# Shaping a minibinder against a DUF447 family protein

The target is a DUF447 family protein from an Archaeoglobi archaeon.

Target sequence: MIEEFGIEKGIYEVIVTTKDLFNEFNAAPMGLISDESGFHFMIYTDTRTFTNIIETEELCVNFVFDPLLYVRSAFTRIPRDEFREEDGAVFLKDADAWIWGRARISEEGEPRRVDFIPEKSRIVRRVIRPVNRGFNSIIEATIHATRFILSGEERYLEWIKHHFAIVEKCGSSRDKEAMEELKKYIEDFSE

Starting binder sequence: LPGNLTPQEAYRRLAAAAEDVDDYLERLEEYAQELEERGSPADLRLARFLREQVFWKRRAMAN

Folding the sequences together gives this model.
């Protein structure tokens, strides 16, 4: 089943969806690490993602290629109407595919290692996605922005400016829309 | 509640009894306090898990 996704050894940017014991849903971007031992995440313990995983021991991996949804998942609460449920799995309606399974939490560490054991998956749409440097630069700029918010280091702003230039040159209209929204989030946290 | 629950069993039972997330967190704290008063090594370990989850969940909700 998961072999159809072509996941090799590496780190893949995904959106993880979780729920708590009160059916409140959460979405957050993170790196899915694939190595010889399987799949895992490194998750900070002060996040909704982690506290939901503590309670349910479940998560869903979403393959998302909408740059605006990716940016929003990093900085905002995603509205409930963006989620769907299927047999206990909670996933994003606009994902190209999703993988649901169990989470096995390591006893210590910060960020905490969480092993992911896939149990079911669904390919929602089979779309060939040519590489777009503008889309890739939205991903990179979003990561730098989250690190800027944590650290305050100005070097992240310089790297974000570099990526915004690539978005202007190479990005789709949706990538440019995501860039404008990301600029607003950066300004809000800087002030 | 019994003193030999896993943390996940405690979360599920207390969530099922609670009216909302705030009530759930209060119930976790109350149960942790009862476990601390019992004082066995197993009770104290479970109480620590419950108190850590309350702490992290409140921080996450504030974000």
């Amino acid at each position: 089943m998961i072999e159809e996704f072509g996941i090799e050894k590496g780190i893949y940017e995904v959106i993880v969806t979780t729920k708590d014991l009160f059916n409140e849903f959460n979405a957050a971007p993170m790196g899915l690490i694939s190595d010889e031992s399987g799949f895992h995440f490194m998750i900070y313990t002060d996040t909704r993602t982690f506290t939901n995983i503590i309670e349910t021991e479940e998560l869903c991996v979403n393959f998302v290629f909408d740059p605006l949804l990716y940016v929003r998942s990093a900085f905002t609460r995603i509205p409930r109407d963006e989620f769907r449920e299927e047999d206990g799995a909670v996933f994003l309606k606009d994902a190209d595919a999703w993988i649901w399974g169990r989470a096995r939490i390591s006893e210590e560490g910060e960020p905490r290692r969480v092993d992911f054991i896939p149990e079911k998956s669904r390919i929602v749409r089979r779309v060939i996605r040519p590489v777009n440097r503008g889309f890739n630069s939205i991903i990179e700029a979003t990561i730098h922005a989250t690190r800027f918010i944590l650290s305050g280091e100005e070097r992240y702003l310089e790297w974000i400016k570099h990526h915004f230039a690539i978005v202007e040159k190479c990005g789709s209209s949706r990538d440019k829309e995501a860039m404008e929204e990301l600029k607003k989030y950066i300004e809000d946290f800087s002030e | 509640l019994p003193g030999n629950l896993t943390p996940q069993e405690a979360y599920r039972r207390l969530a099922a009894a609670a009216e909302d997330v705030d009530d759930y967190l209060e119930r976790l704290e109350e149960y942790a306090q009862e476990l601390e008063e019992r004082g066995s090594p197993a009770d104290l370990r479970l109480a620590r898990f419950l108190r850590e989850q309350v702490f992290w969940k409140r921080r996450a909700m504030a974000n």

All structures and changes in binding described here are computed predictions, not measurements.

## The surface around target F22 and I54

Step 1 makes three replacements in the starting binder, our initial reference: Q to N at position 8, A to E at position 15 and Q to K at position 53. Q8 hydrogen-bonds to the backbone of target I54, A15 rests against target L21 and F22, and Q53 touches target I54 while hydrogen-bonding to T51 and E55. Predicted binding is greatly reduced. No reliable bound structure emerges, so the cause cannot be traced.

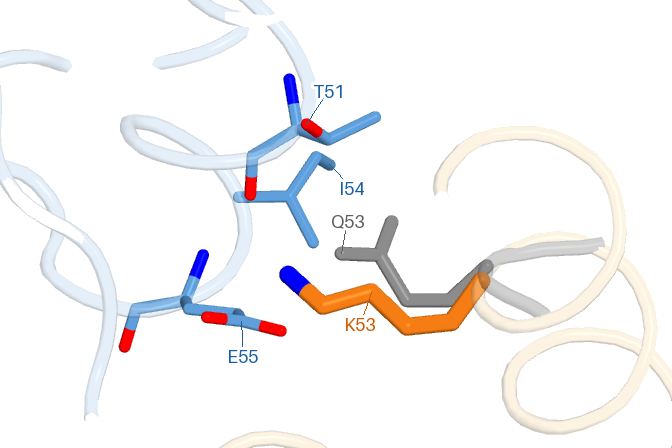
Q to K at position 53 is overlaid on the reference pose, with the old side chain gray, the new one orange and target T51, I54 and E55 blue. Throughout, dashed lines are the polar contacts of just the one model drawn; some don't hold up in repeat predictions, and the text doesn't count them.

Step 2 changes only A to M at position 15, against target L21 and F22. This is expected to reduce affinity sharply, and the binder cannot be placed with confidence. A hydrophobic neighborhood apparently does not guarantee a fit for a longer hydrophobic side chain.

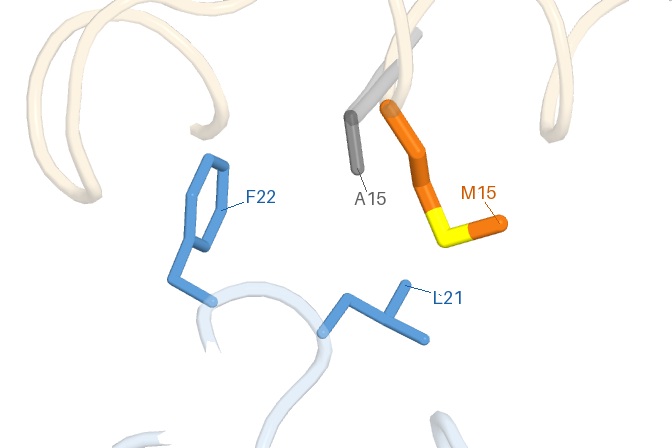
A to M at position 15 is overlaid near target L21 and F22.

Step 3 combines A to E at position 18, Q to Y at position 53 and R to H at position 59. A18 grazes target F22, Q53 contacts target T51, I54 and E55, and R59 forms a salt bridge with target D46. Predicted binding is reduced. Y53 keeps the I54 and E55 contacts but lacks the bond to the T51 backbone, H59 merely rests against D46, and binder Y24 loses E55. These lost polar interactions may explain the decline.

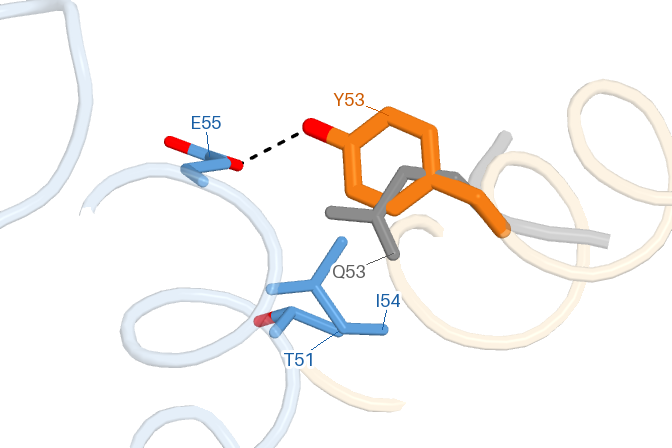
Q to Y at position 53 is shown with target T51, I54 and E55.

## The patch around target T45 and neighboring contacts

Step 4 changes W to Y at position 56, where tryptophan lies against target T45 and D46. Predicted binding is improved, and this design becomes the reference. Y56 contacts target T45 and F50 and hydrogen-bonds to target R112. The smaller ring probably preserves aromatic packing while bringing a hydroxyl to a polar partner.

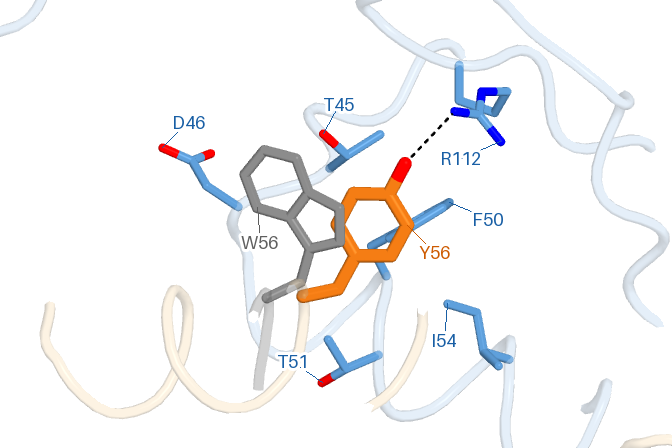
W to Y at position 56 is shown with target T45, D46, F50 and R112.

Step 5 introduces Q to I at position 8, A to T at position 18 and Y to F at position 56. Q8 now hydrogen-bonds to both target I54 and E57, A18 brushes target F22, and Y56 bonds to target R112. The set is expected to reduce affinity greatly, and it yields no dependable pose. Neither isoleucine nor phenylalanine can make those side-chain hydrogen bonds, though their effects cannot be separated.

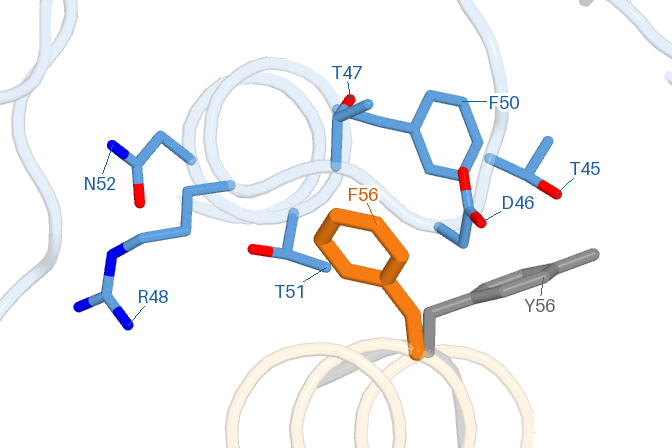
Y to F at position 56 is overlaid near target T45, D46 and F50.

Step 6 makes Q to M at position 8, R to E at position 12 and Y to D at position 56. Q8 and Y56 hold the same partners, and R12 skims target L21. Predicted binding is much reduced, with no credible complex. Plausible causes include the missing amide and ring, and added negative charge near a surface with several acidic residues.

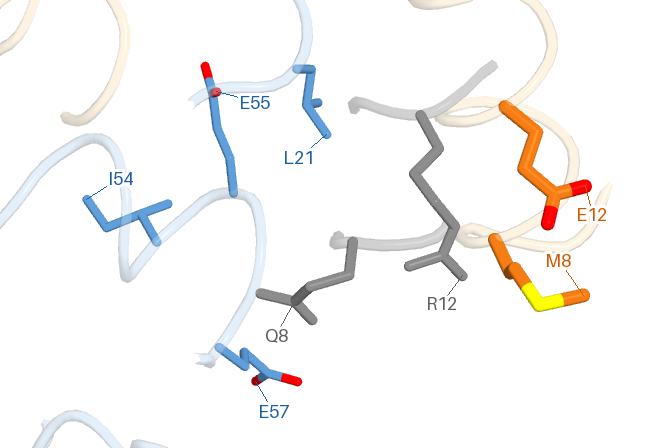
Q to M at position 8 and R to E at position 12 are overlaid near target L21, I54, E55 and E57.

## Across the face from target F22 to R48 and E57

Step 7 pairs Y to H at position 24 with A to R at position 60. Y24 lies against target F22 and hydrogen-bonds to target E55, while A60 touches target T47 and R48. Predicted binding is strongly reduced, and the binder shifts. H24 retains only F22. R60 gains hydrogen bonds to target D46, T47 and T51 but brings its positive charge close to R48, and binder Q8 loses both its hydrogen bonds. The new bonds apparently do not repay the disruption.

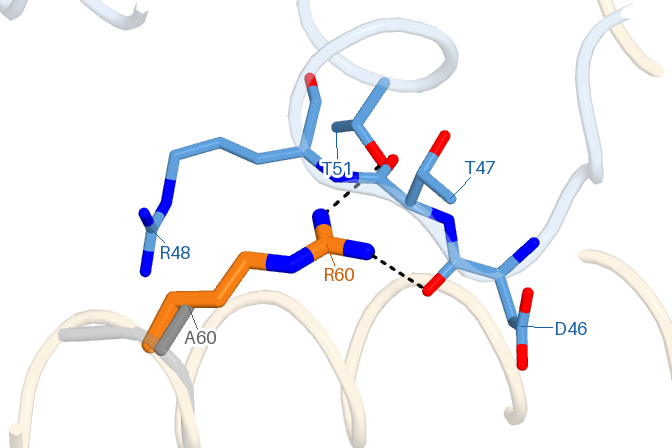
A to R at position 60 is shown with target D46, T47, R48 and T51, the old binder overlaid on the new pose.

Step 8 changes A to L at position 15, again facing target L21 and F22. Expected affinity falls steeply, and the binding geometry is unresolved. Like methionine, leucine may add nonpolar bulk that this site cannot readily accommodate.

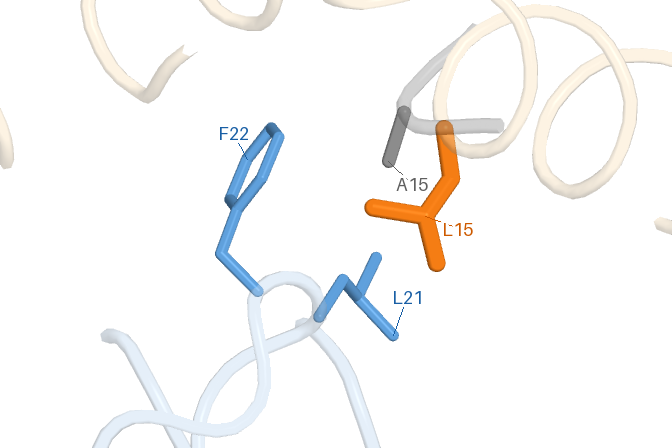
A to L at position 15 is overlaid near target L21 and F22.

Step 9 changes Q to R at position 8, replacing the amide that bonds to target I54 and E57. Predicted binding is reduced. R8 forms a salt bridge with E57 but gives up the I54 backbone bond and approaches positively charged target R102. Binder Y56 also loses target F50 and R112. Together these costs probably outweigh the new ion pair.

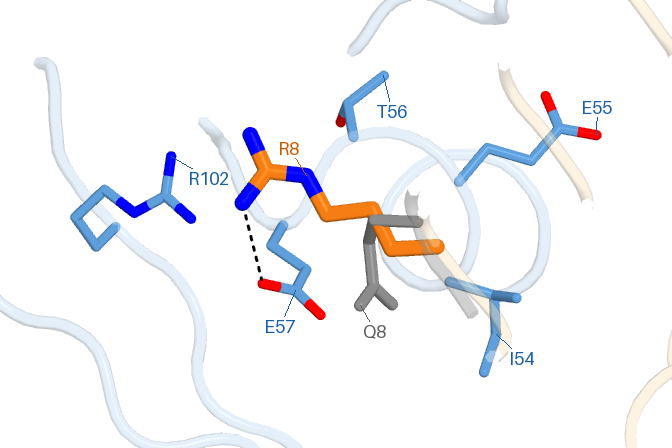
Q to R at position 8 is shown with target I54, E57 and R102.

Step 10 combines D to V at position 20, Q to T at position 53 and A to N at position 60. Binder D20 grazes target F22, Q53 spans target T51, I54 and E55, and A60 meets target T47 and R48. The combination is expected to reduce affinity markedly, and no trustworthy pose results. Threonine may be too short to reach glutamine's partners, but it is not tested alone.

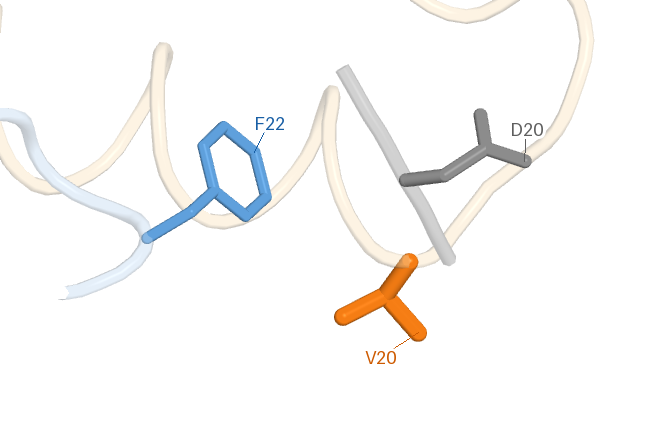
D to V at position 20 is overlaid near target F22.

Step 11 makes D to A at position 20, K to R at position 57 and R to K at position 59. Binder D20 lightly touches target F22, K57 forms salt bridges with target D20 and E55, and R59 pairs with target D46. Predicted binding is greatly reduced, leaving no reliable contacts to inspect. Both positive charges survive, so side-chain shape or the loss of the binder's aspartate may be responsible.

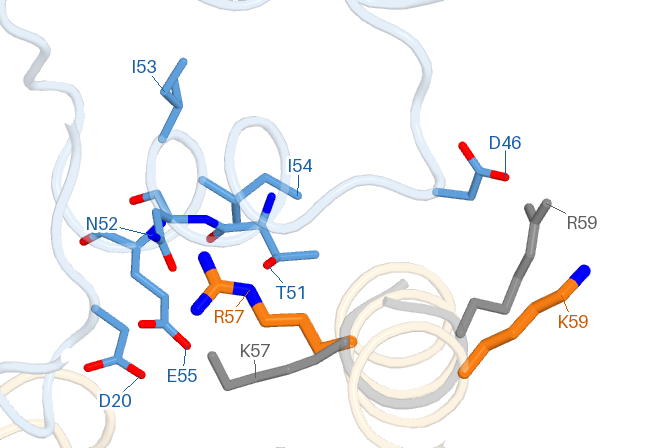
K to R at position 57 and R to K at position 59 are overlaid near target D20, D46 and E55.

## The binder tyrosines at target E55 and their neighbors

Step 12 changes Y to R at position 11, whose ring lies on target I54 and E55. The result is a large reduction in predicted binding. R11 touches I54, bonds to its backbone and pairs with target E57, but binder Q8 loses its I54 bond and binder Y24 loses E55. Arginine seems to gain contacts at its neighbors' expense.

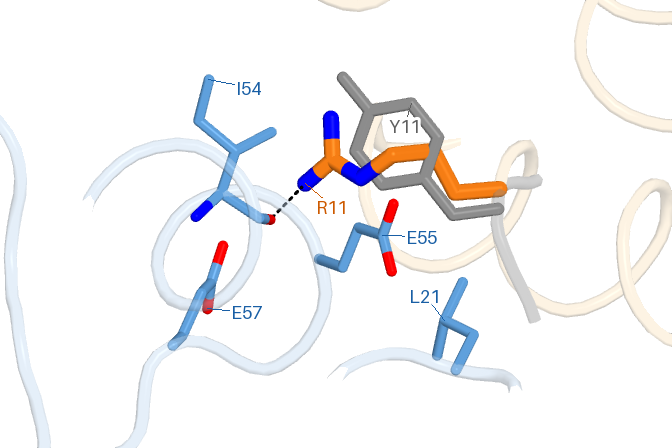
Y to R at position 11 is shown with target I54, E55 and E57.

Step 13 introduces Y to L at position 11, R to N at position 12 and A to G at position 15. Y11 covers target I54 and E55, R12 skims target L21, and A15 meets target L21 and F22. Predicted binding is sharply reduced. L11 keeps only I54, G15 scarcely reaches its partners, and binder Q8 and Q53 each lose a hydrogen bond. The smaller residues probably loosen the first helix's fit.

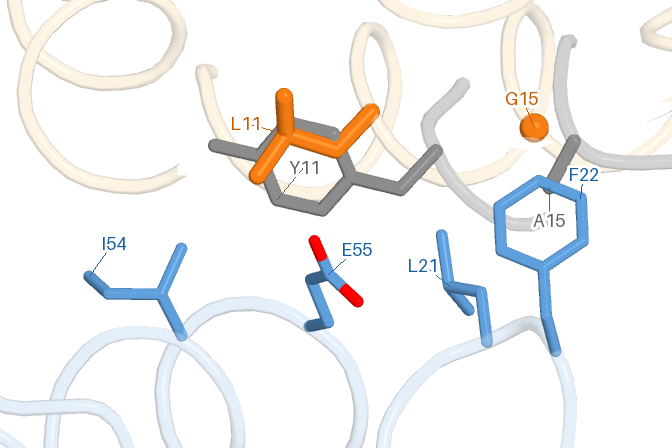
Y to L at position 11 and A to G at position 15 are shown with target L21, F22, I54 and E55.

Step 14 isolates Y to H at position 24, where tyrosine contacts target F22 and E55. This alone is expected to reduce affinity greatly, and no convincing complex forms. Histidine probably lacks the reach to serve both partners, so the loss in step 7 need not come from R60.

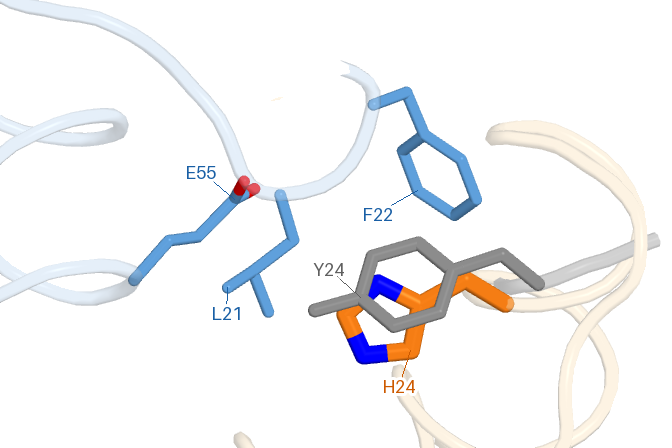
Y to H at position 24 is shown with target L21, F22 and E55.

## The flanks near target L21, D46 and E57

Step 15 combines Q to L at position 8, R to K at position 12 and D to E at position 20. Q8 bonds to target I54 and E57, while binder R12 and D20 brush target L21 and F22, respectively. Predicted binding is much reduced, and the pose is uncertain. Losing Q8's hydrogen bonds is one possible explanation, though the other replacements may contribute.

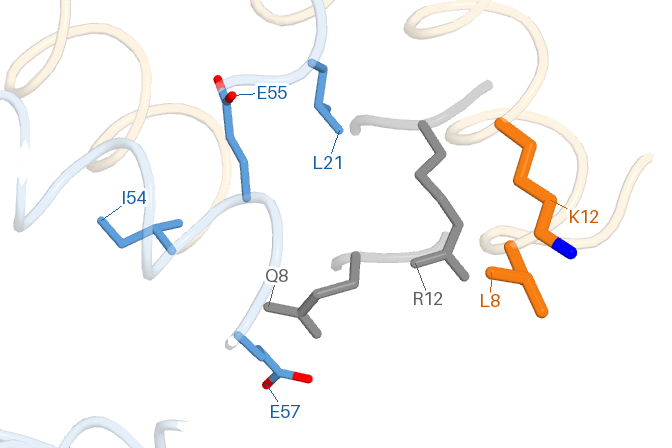
Q to L at position 8 and R to K at position 12 are overlaid near target L21, I54 and E57.

Step 16 combines Q to R at position 8, A to R at position 15 and Q to F at position 53. Q8 bonds to target I54 and E57, A15 meets target L21 and F22, and Q53 contacts target T51, I54 and E55. Predicted binding is improved, and all three replacements join Y56 in the reference.

R8 again pairs with target E57 near R102. R15 rests on L21 and F22 and bonds to the L21 backbone, which the methionine and leucine side chains cannot do. F53 trades hydrogen bonds for packing across T51, I54 and E55. The binder's tail gains backbone hydrogen bonds to target N26, D46 and R48, while binder K57 and R59 each lose a salt bridge. Since R8 alone was unfavorable, the gain probably depends on R15, F53 or the combination.

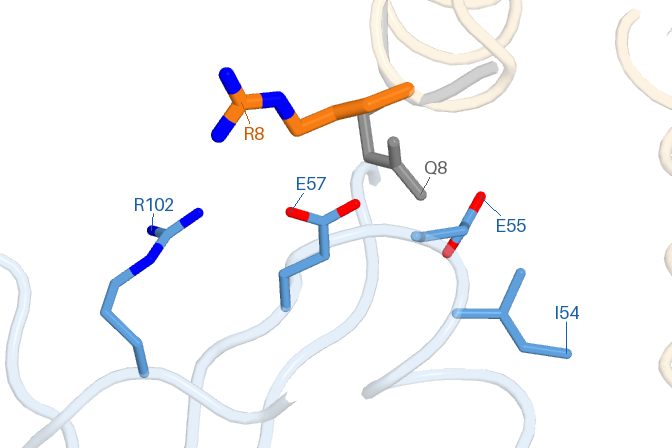
Q to R at position 8 is shown with target I54, E55, E57 and R102.

Step 17 pairs V to K at position 21 with A to R at position 62. Binder V21 touches target F22, and A62 shares a backbone hydrogen bond with target R48. The pair is expected to enhance affinity and is carried forward. Both contacts persist, while K21 adds salt bridges to target D20 and E24, and R62 pairs with target D46 and rests on T47. Matching acidic partners while keeping those contacts likely helps, though neither replacement can be credited alone.

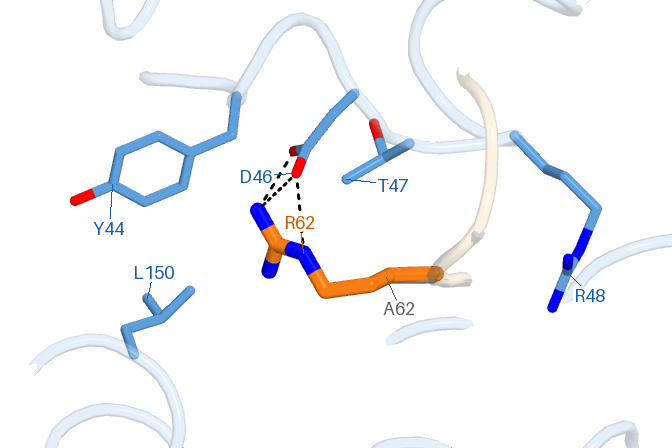
A to R at position 62 is shown with target D46, T47 and R48.

## The whole interface

The design from step 17 is the best overall, with predicted binding greatly improved over the start. It carries R8, R15, K21, F53, Y56 and R62.

Final binder sequence: LPGNLTPREAYRRLRAAAEDKDDYLERLEEYAQELEERGSPADLRLARFLREFVFYKRRAMRN

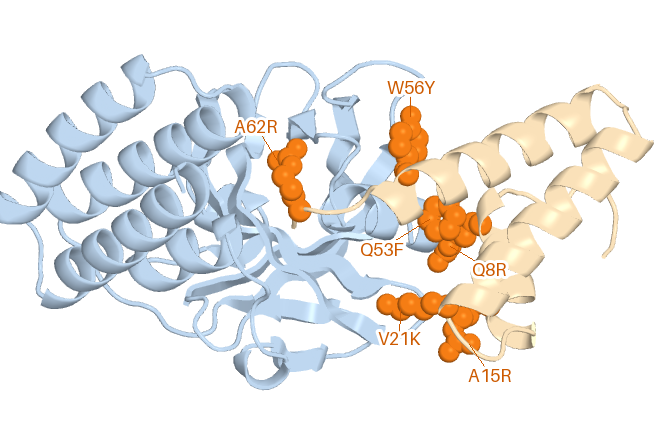
The final complex shows the target in pale blue and the binder in pale orange, with side chains that differ from the start as orange spheres.

The predictions favor an aromatic center: binder Y11 on target I54 and E55, Y24 between target F22 and E55, and Y56 against target T45 and F50 with its hydroxyl available to R112. Phenylalanine at binder position 53 suits target T51, I54 and E55, at least alongside R8 and R15.

Around that center, they favor long basic side chains with specific partners: binder R15 at the backbone of target L21, K21 and K57 at target D20, and R62 at target D46. The binder's tail adds backbone hydrogen bonds around target R48. Binder R8 is less well supported, since in the final model it stays near target R102 without its salt bridge.

The predictions disfavor arginine at binder position 11, histidine at 24, and methionine or leucine at 15. They also argue for caution with nonpolar residues at position 8, which appear only in unfavorable combinations, and with any new contact that costs neighboring residues their own without enough in return.